Researcher: The target is a TIR domain-containing protein from Streptomyces.

Target sequence: MDYEWDVFISYSHRGHVKDWVKNHFQEELTKSLWDVLPDDPRIFVDYEIPNGTHWPEKLEDALLKSRCLVAIWSPPYFRSEWCMAEWVSMRMRQAALQEANGQAPTLIYPIRFADGDHFHPDAKATQQCRDLSKYGHDREQFRDTPDYMDFQKEMRTVAEEIAELLACTPEWQAGWPVDRPDAFTKVPQSRLPRL

Starting minibinder sequence: SVNFLRQFIAFAILQGGGEPLDWAYEVIKEEMPDNLDEAKELYKILNTDDYNKLTDAQRLKLFKKVESYILNGDYSGMLRVIKEYVEEKKQ

In silico complex, binder last:
């Protein structure tokens, strides 16, 4: 048994972020990782999560078999039980590794993504945090603009930084910790997860 | 819900101070509206230098110590355990 995924893309299912990931980010990350990894990159992203409050076993299985998490930090990210579960689970994994080995690798690569002119700097971030908000155009026509070449250059740097992170991931272990959002109680109707 | 609150307190404890804590704090206040003083005190503790010296392993252990207090709505107990833990771990 081993990792199935190099990268798990964690994002809020709001339209701008989902369509941007689907139309641009996933493709450009995959291409850029091909240039820097010895094997074909394996990227998990789920665009077809059913509407509902239940955490799918599909997401949990993929997370348990992913080397690292790429977190698209948009404002809706921090109101999503599923995104929080993904982030908390990976931080729990880092903590378990620190307990076992005295030090842990970084397993989360955050990317700032904000609509329009809103900027939410992570003033106390302990990791490099690349801001891709300037390139947050979700329509396919973005690829035909001059800014797309700059986006591709940014994605090469992102891929290099992710490859450094991947080089330090531990051997796969059964039983990585997972924070399941539906394990304790159902979400009130006014607090339904964003899918 | 109590799970949503638990989850954001877990995030806050593991993350510590910084802008993401400000975002989590807004959610925590919404989920415990009758205990805003406790939410504010949590926010203050997590922004201290002493708190932010804790390692990831220490933060996880702390979260596991307080998880039942959160689930039971005993936020004063949660805060007491956090304060005692931080004091114990000072170097």
């Amino acid at each position: 048994m081993d990792y199935e995924w190099d990268v798990f893309i964690s994002y809020s299912h709001r339209g701008h972020v989902k369509d941007w990931v689907k139309n641009h980010f996933q493709e450009e990350l995959t291409k850029s990782l091909w240039d820097v990894l010895p094997d074909d990159p394996r990227i998990f992203v789920d665009y077809e999560i059913p509407n509902g409050t239940h955490w799918p076993e599909k997401l949990e299985d993929a997370l348990l078999k992913s080397r690292c998490l790429v977190a698209i930090w948009s404002p809706p990210y921090f109101r999503s039980e599923w995104c929080m579960a993904e982030w908390v689970s990976m931080r729990m994994r880092q903590a378990a590794l620190q307990e076992a080995n005295g030090q842990a690798p970084t397993l989360i690569y955050p990317i700032r993504f904000a609509d329009g002119d809103h900027f939410h700097p992570d003033a106390k971030a302990t990791q490099q945090c690349r801001d891709l908000s300037k390139y947050g155009h979700d329509r396919e026509q973005f690829r035909d603009t001059p800014d797309y070449m700059d986006f591709q250059k940014e994605m090469r740097t992102v891929a290099e930084e992710i490859a450094e992170l991947l080089a330090c991931t531990p051997e796969w272990q059964a039983g990585w910790p997972v924070d399941r959002p539906d394990a304790f109680t159902k979400v009130p109707q006014s607090r339904l997860p964003r899918l | 819900s109590v799970n949503f609150l638990r989850q954001f307190i877990a995030f806050a404890i593991l993350q510590g101070g910084g802008e993401p804590l400000d975002w989590a704090y807004e959610v925590i206040k919404e989920e415990m509206p009758d205990n805003l003083d406790e939410a504010k005190e949590l926010y203050k503790i997590l922004n201290t230098d002493d708190y932010n010296k804790l390692t990831d392993a220490q933060r996880l252990k702390l979260f596991k110590k307080v998880e039942s207090y959160i689930l039971n709505g005993d936020y004063s107990g949660m805060l007491r355990v956090i304060k005692e833990y931080v004091e114990e771990k000072k170097q």

Modeller: All structures and outcomes here are predictions from a structural model, plausible but not confirmed by measurement.

Researcher: What does p.Arg6Asn do in the binder's first helix?

Modeller: Arg6 forms a salt bridge with target Asp179 and rests against target Phe184. The candidate ranks worse than the starting design. Asn6 only grazes Phe184, and binder Gln7 loses its hydrogen bond to the backbone of target Glu81. A short, neutral amide probably cannot replace arginine's reach and charge.

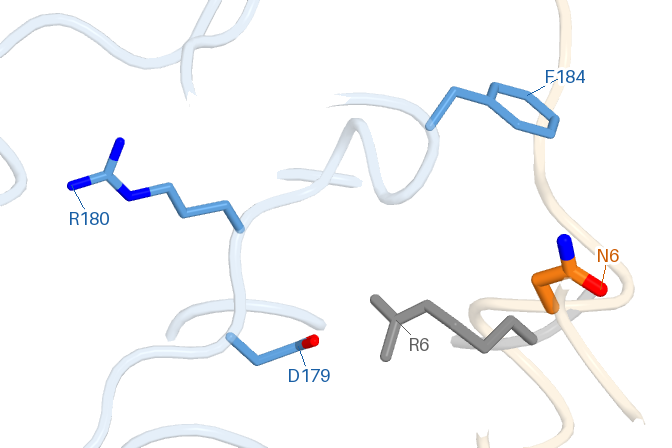
The p.Arg6Asn substitution, with the old side chain in gray, the new one in orange, and target Asp179, Arg180 and Phe184 in blue. Each close-up shows one of several predicted models, with close polar atoms joined by dashes; some don't hold up in repeat predictions, and the text doesn't count them.

Researcher: What about p.Gly18Gln, in the loop after that helix?

Modeller: Gly18 makes only marginal contact with target Lys124. The substitution is predicted to diminish binding. Gln18 merely brushes target Gln128. Binder Gln15 takes over from binder Pro20 against target Trp73, while binder Asp56 loses its hydrogen bond to target Gln94. Glutamine may disturb the fit while adding little contact of its own.

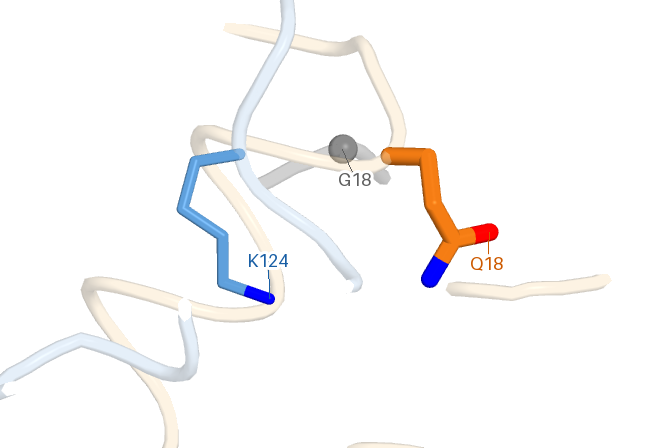
The p.Gly18Gln substitution, shown with target Lys124.

Researcher: Back in the first helix, how does p.Gln7Asn fare?

Modeller: Gln7 lies against target Glu81 and Met84, and hydrogen bonds to the Glu81 backbone and to target Asp179. This candidate ranks about the same, so the starting design stays. Asn7 bonds instead to Glu81 and the backbone of target Pro181, while binder Asn3 loses its own bond to that backbone. The exchanged polar contacts seem to balance out.

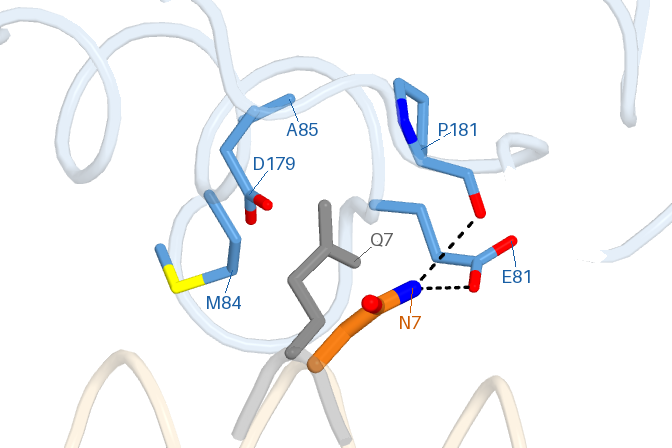
The p.Gln7Asn substitution among target Glu81, Met84, Asp179 and Pro181.

Researcher: And p.Arg6Lys, at the arginine that engages target Asp179 and Phe184?

Modeller: The calculation disfavors it. Lys6 scarcely reaches Asp179, the salt bridge is gone, and neither it nor binder Asn3 lies against Phe184. Taken with the asparagine result, this suggests that positive charge alone is insufficient, and that arginine's broad guanidinium group matters.

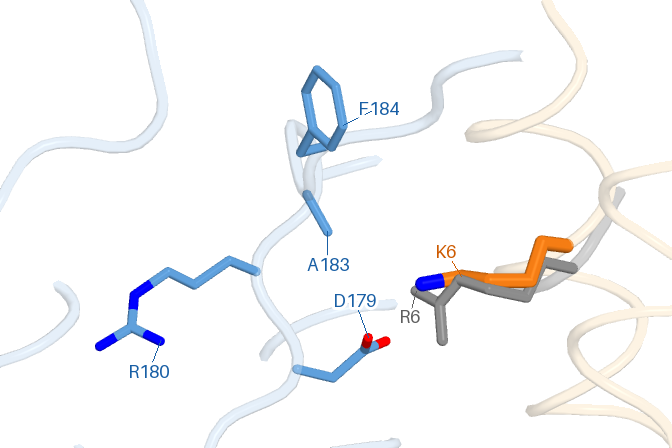
The p.Arg6Lys substitution beside target Asp179, Arg180, Ala183 and Phe184.

Researcher: What happens with p.Trp23Ile, in the second helix?

Modeller: Trp23 sits against target Phe78. Predicted binding is essentially unchanged, and the substitution is not carried forward. Ile23 still meets Phe78, now joined by binder Val27, although binder Asn3 loses contact with target Pro181 and Phe184. A smaller hydrophobic side chain apparently suffices here.

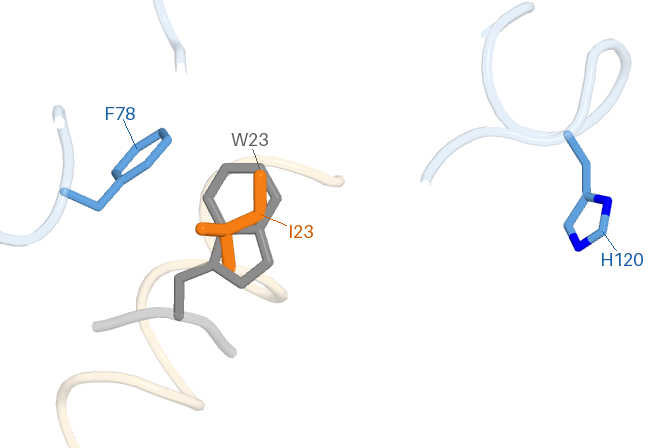
The p.Trp23Ile substitution with target Phe78 and His120.

Researcher: How about p.Phe11Ile, in the first helix?

Modeller: Phe11 nestles among target Phe78, Met84 and Trp87. This candidate is expected to be a much weaker binder. Ile11 keeps Met84 and Trp87 and adds target Val88, but loses Phe78, and binder Leu14 comes away from Trp87. The flat ring likely spans this hydrophobic patch in a way that a shorter, branched side chain cannot.

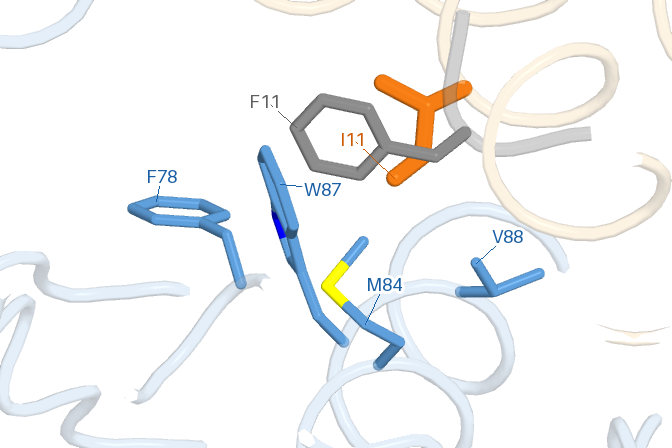
The p.Phe11Ile substitution among target Phe78, Met84, Trp87 and Val88.

Researcher: What does p.Val27Lys do?

Modeller: Val27, in the second helix, leans on target Arg79. The candidate ranks worse. Lys27 puts a positive charge close to that arginine, so repulsion in place of a snug contact is the likely cause. A new contact between binder Trp23 and target Phe119 does not appear to compensate.

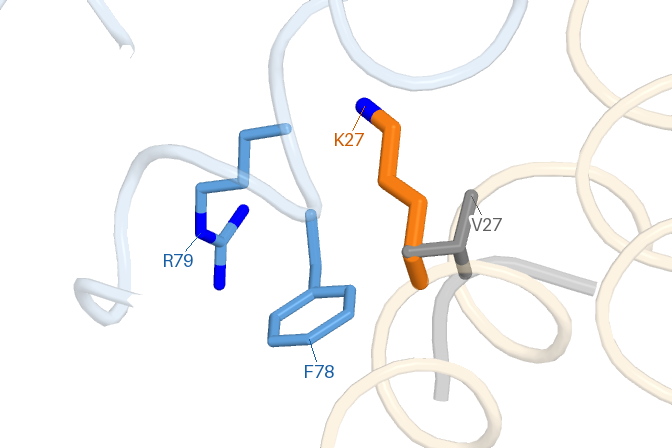
The p.Val27Lys substitution beside target Phe78 and Arg79.

Researcher: And p.Ala10Met, in the first helix?

Modeller: Ala10 only just reaches target Val88. The substitution is predicted to boost binding, making this the best design so far. Met10 settles against target Val88 and Met92. The binder also shifts, so that its Asn3 and Arg6 leave target Phe184, and Asn3 loses its bond to target Pro181. The longer side chain probably gains more than that costs by reaching surface that alanine leaves unused.

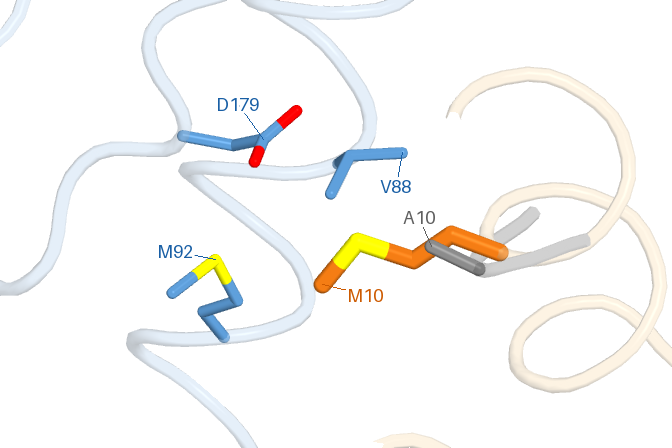
The p.Ala10Met substitution with target Val88, Met92 and Asp179.

Researcher: With Met10 in place, what comes of p.Leu14Phe, one helical turn along?

Modeller: Leu14 contacts target Trp87, Val88 and Arg91, and its backbone hydrogen bonds to Arg91. The calculation favors this candidate, and it becomes the best design so far. Phe14 retains Trp87, Arg91 and the hydrogen bond, and trades Val88 for target Met92. An aromatic ring plausibly offers a broader face to these tryptophan, arginine and methionine side chains.

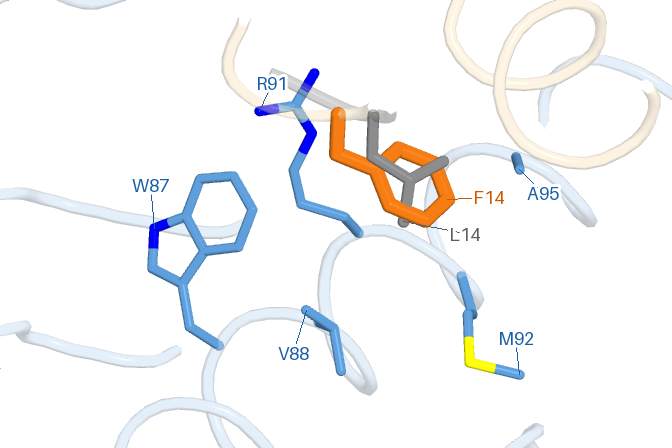
The p.Leu14Phe substitution among target Trp87, Val88, Arg91 and Met92.

Researcher: How does p.Trp23Met fare on that design?

Modeller: Here Trp23 touches target Trp73 and Phe78. The ranking hardly moves, so tryptophan stays. Met23 contacts Phe78 and target Phe119, while binder Phe8 loses Phe78. As with isoleucine, covering Phe78 with something hydrophobic seems to be what position 23 needs.

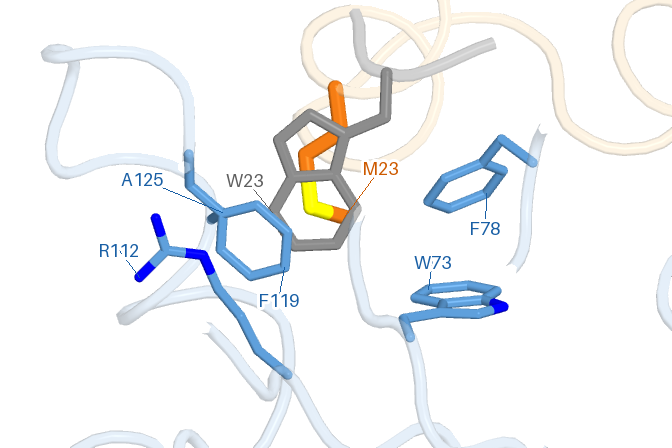
The p.Trp23Met substitution, with the old binder overlaid on the new pose, near target Trp73, Phe78 and Phe119.

Researcher: What about p.Phe14Asp, at the ring lying against target Trp87, Arg91 and Met92?

Modeller: It is predicted to diminish binding sharply. Asp14 forms a salt bridge with Arg91 and a hydrogen bond to Trp87, but both it and binder Met10 are now out of contact with Met92. The new polar interactions probably cannot repay the lost hydrophobic contact and the cost of stripping water from a carboxylate.

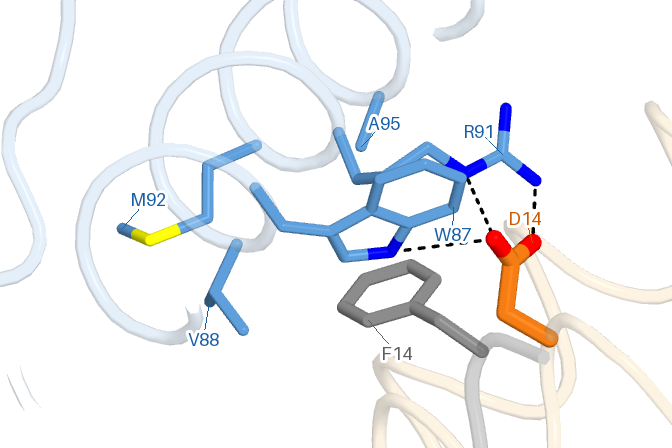
The p.Phe14Asp substitution with target Trp87, Arg91 and Met92.

Researcher: And p.Met10Arg, where the methionine covers target Val88 and Met92?

Modeller: The calculation has no clear preference, and Met10 is kept. Arg10 turns to form salt bridges with target Asp179 and Asp182, and hydrogen bonds to the backbone of target Arg180. Meanwhile, binder Arg6 loses its bridge to Asp179. A long side chain at position 10 can apparently use either the hydrophobic patch or the acidic loop, to similar net effect.

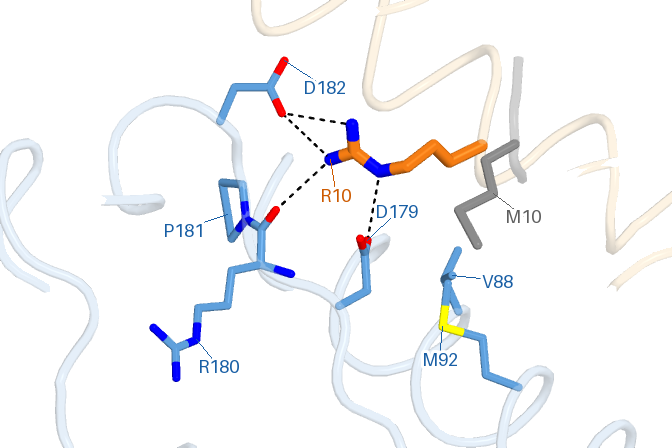
The p.Met10Arg substitution among target Val88, Met92, Asp179, Arg180 and Asp182.

Researcher: What does p.Gly18Tyr do in the binder's loop?

Modeller: In the best design so far, Gly18 has no consistent contact with the target. The candidate ranks about level, and glycine remains. Tyr18 lies against target Lys124 and Gln128, with no evident benefit. Since tyrosine is tolerated, size alone is unlikely to explain the glutamine result.

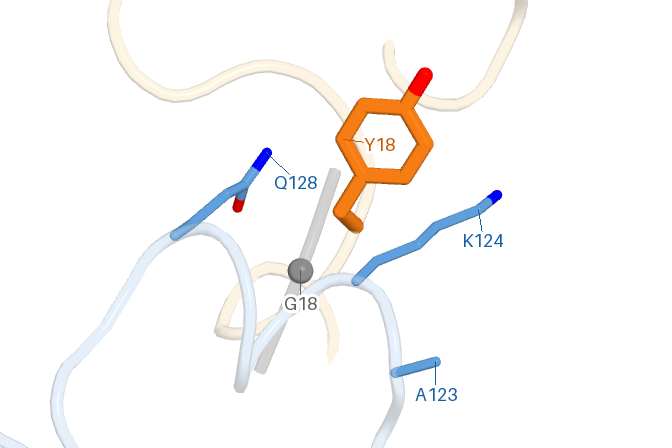
The p.Gly18Tyr substitution beside target Ala123, Lys124 and Gln128.

Researcher: How about p.Pro20Gly, early in the second helix?

Modeller: Pro20 rests on target Trp73 and Phe78. This candidate is expected to be a stronger binder and becomes the best design so far. Gly20 only skims those rings, and binder Gln7 loses its bond to target Asp179. However, binder Trp23 gains target Phe119, and binder Thr55 and the Asp56 backbone gain hydrogen bonds to target Gln98. The local contacts do not explain the improvement; removing the rigid proline may let the binder settle better elsewhere.

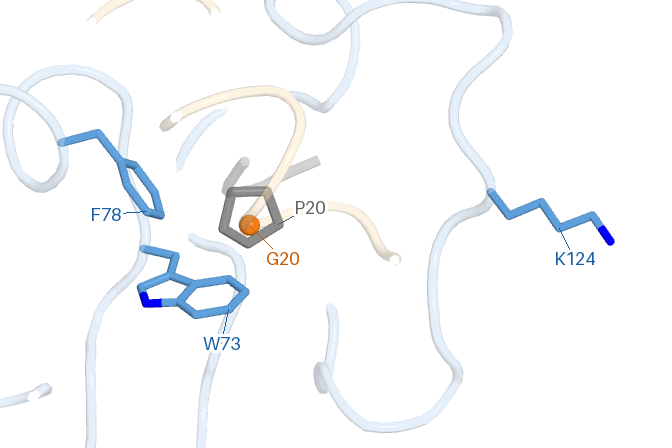
The p.Pro20Gly substitution with target Trp73, Phe78 and Lys124.

Researcher: With Gly20 carried forward, what happens with p.Phe14Asn?

Modeller: Phe14 still lies against target Trp87, Arg91 and Met92. The calculation strongly disfavors the substitution. Asn14 keeps Trp87 and the backbone hydrogen bond to Arg91, but no longer presses against Arg91 or Met92, and binder Met10 loses Met92 too. A neutral amide suffers as aspartate does, which points to lost hydrophobic bulk more than to charge.

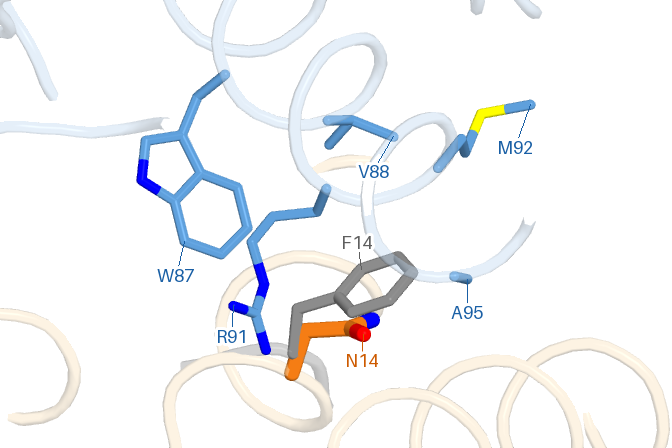
The p.Phe14Asn substitution among target Trp87, Arg91 and Met92.

Researcher: And p.Phe11Val?

Modeller: Phe11 now contacts target Trp73, Phe78, Met84 and Trp87. The candidate ranks far worse. Val11 holds on to Met84 and Trp87 but reaches neither Trp73 nor Phe78. This matches the isoleucine result, suggesting that small branched side chains leave part of the aromatic pocket unfilled.

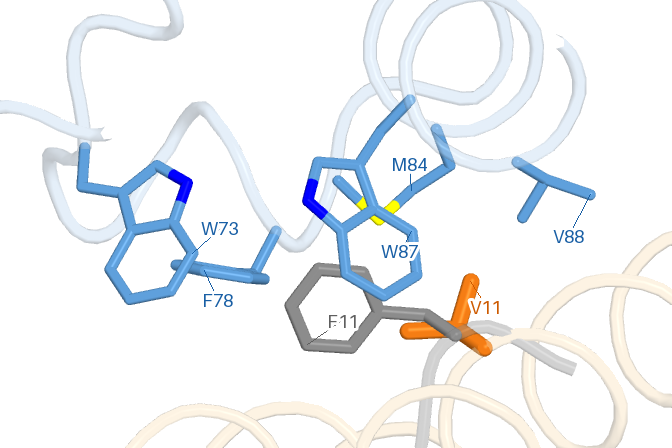
The p.Phe11Val substitution with target Trp73, Phe78, Met84 and Trp87.

Researcher: What does p.Leu71Val do in the fifth helix?

Modeller: Leu71 touches target Phe184. Binding is expected to stay much the same, and leucine is retained. Val71 has no lasting target contact, and binder Val27 comes away from target Arg79. The contact between Leu71 and Phe184 therefore seems to contribute little.

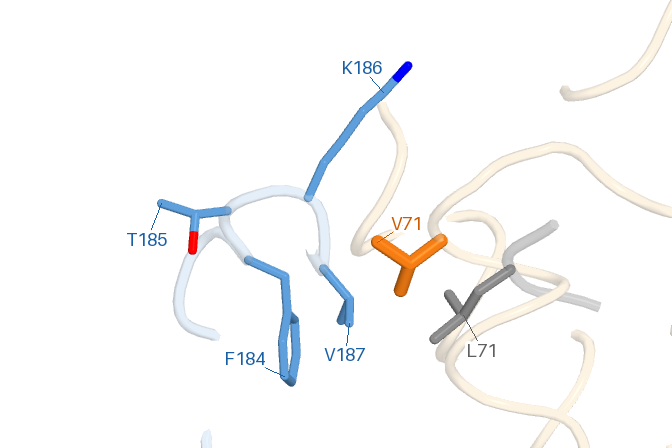
The p.Leu71Val substitution near target Phe184, Thr185, Lys186 and Val187.

Researcher: How does p.Asp22Glu fare in the second helix?

Modeller: Asp22 lightly brushes target Phe119, His120 and Ala123. The candidate is neither favored nor disfavored, so aspartate stays. The longer Glu22 makes firmer contact with Phe119 and Ala123, while binder Val27 loses target Arg79. These changes may offset each other or simply be too minor to matter.

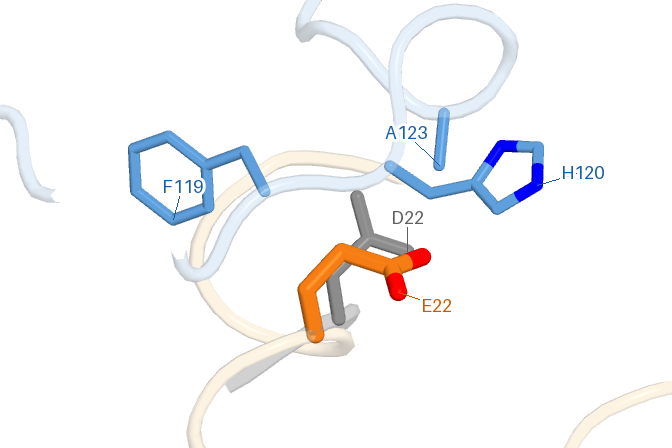
The p.Asp22Glu substitution beside target Phe119, His120 and Ala123.

Researcher: Which design is best overall?

Modeller: The one carrying p.Ala10Met+p.Leu14Phe+p.Pro20Gly. It ranks far better than the starting design, and its interface is predicted with confidence.

Its sequence is: SVNFLRQFIMFAIFQGGGEGLDWAYEVIKEEMPDNLDEAKELYKILNTDDYNKLTDAQRLKLFKKVESYILNGDYSGMLRVIKEYVEEKKQ

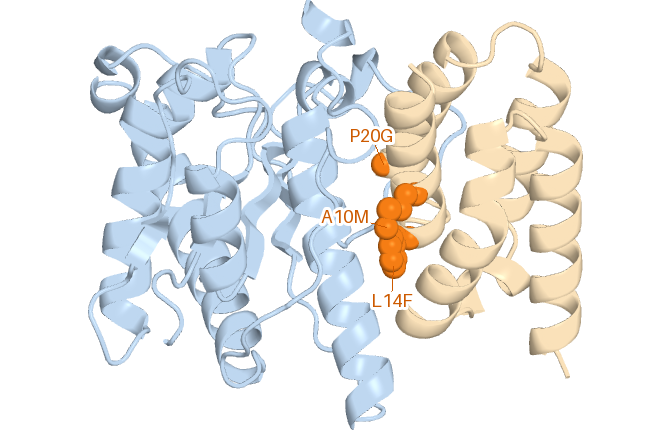
The whole final complex, with the target in pale blue, the binder in pale orange and p.Ala10Met+p.Leu14Phe+p.Pro20Gly marked by orange spheres.

Researcher: What does this target want from a binder?

Modeller: Above all, the predictions favor large hydrophobic side chains along the binder's first helix. Phe11 spans target Trp73, Phe78, Met84 and Trp87, while Phe14 covers target Trp87, Arg91 and Met92. Position 10 benefits from length, either methionine reaching target Val88 and Met92 or arginine reaching the acidic loop. At position 6, arginine paired with target Asp179 is preferred to lysine or asparagine.

In the second helix, the predictions favor glycine over proline at position 20 and accept tryptophan, isoleucine or methionine at 23, against target Phe78. The modelled interface also pairs binder Glu30 with target Arg79, binder Asp56 with target Arg91, and binder Thr55 with target Gln98, though no candidate tests those binder positions directly.

The changes most worth avoiding, by these predictions, are smaller branched residues at position 11 and short polar ones at 14, even when a salt bridge results. Lysine at 27, next to target Arg79, and glutamine at 18 are also disfavored, while extra contacts from positions 18 and 22 bring no predicted gain in binding.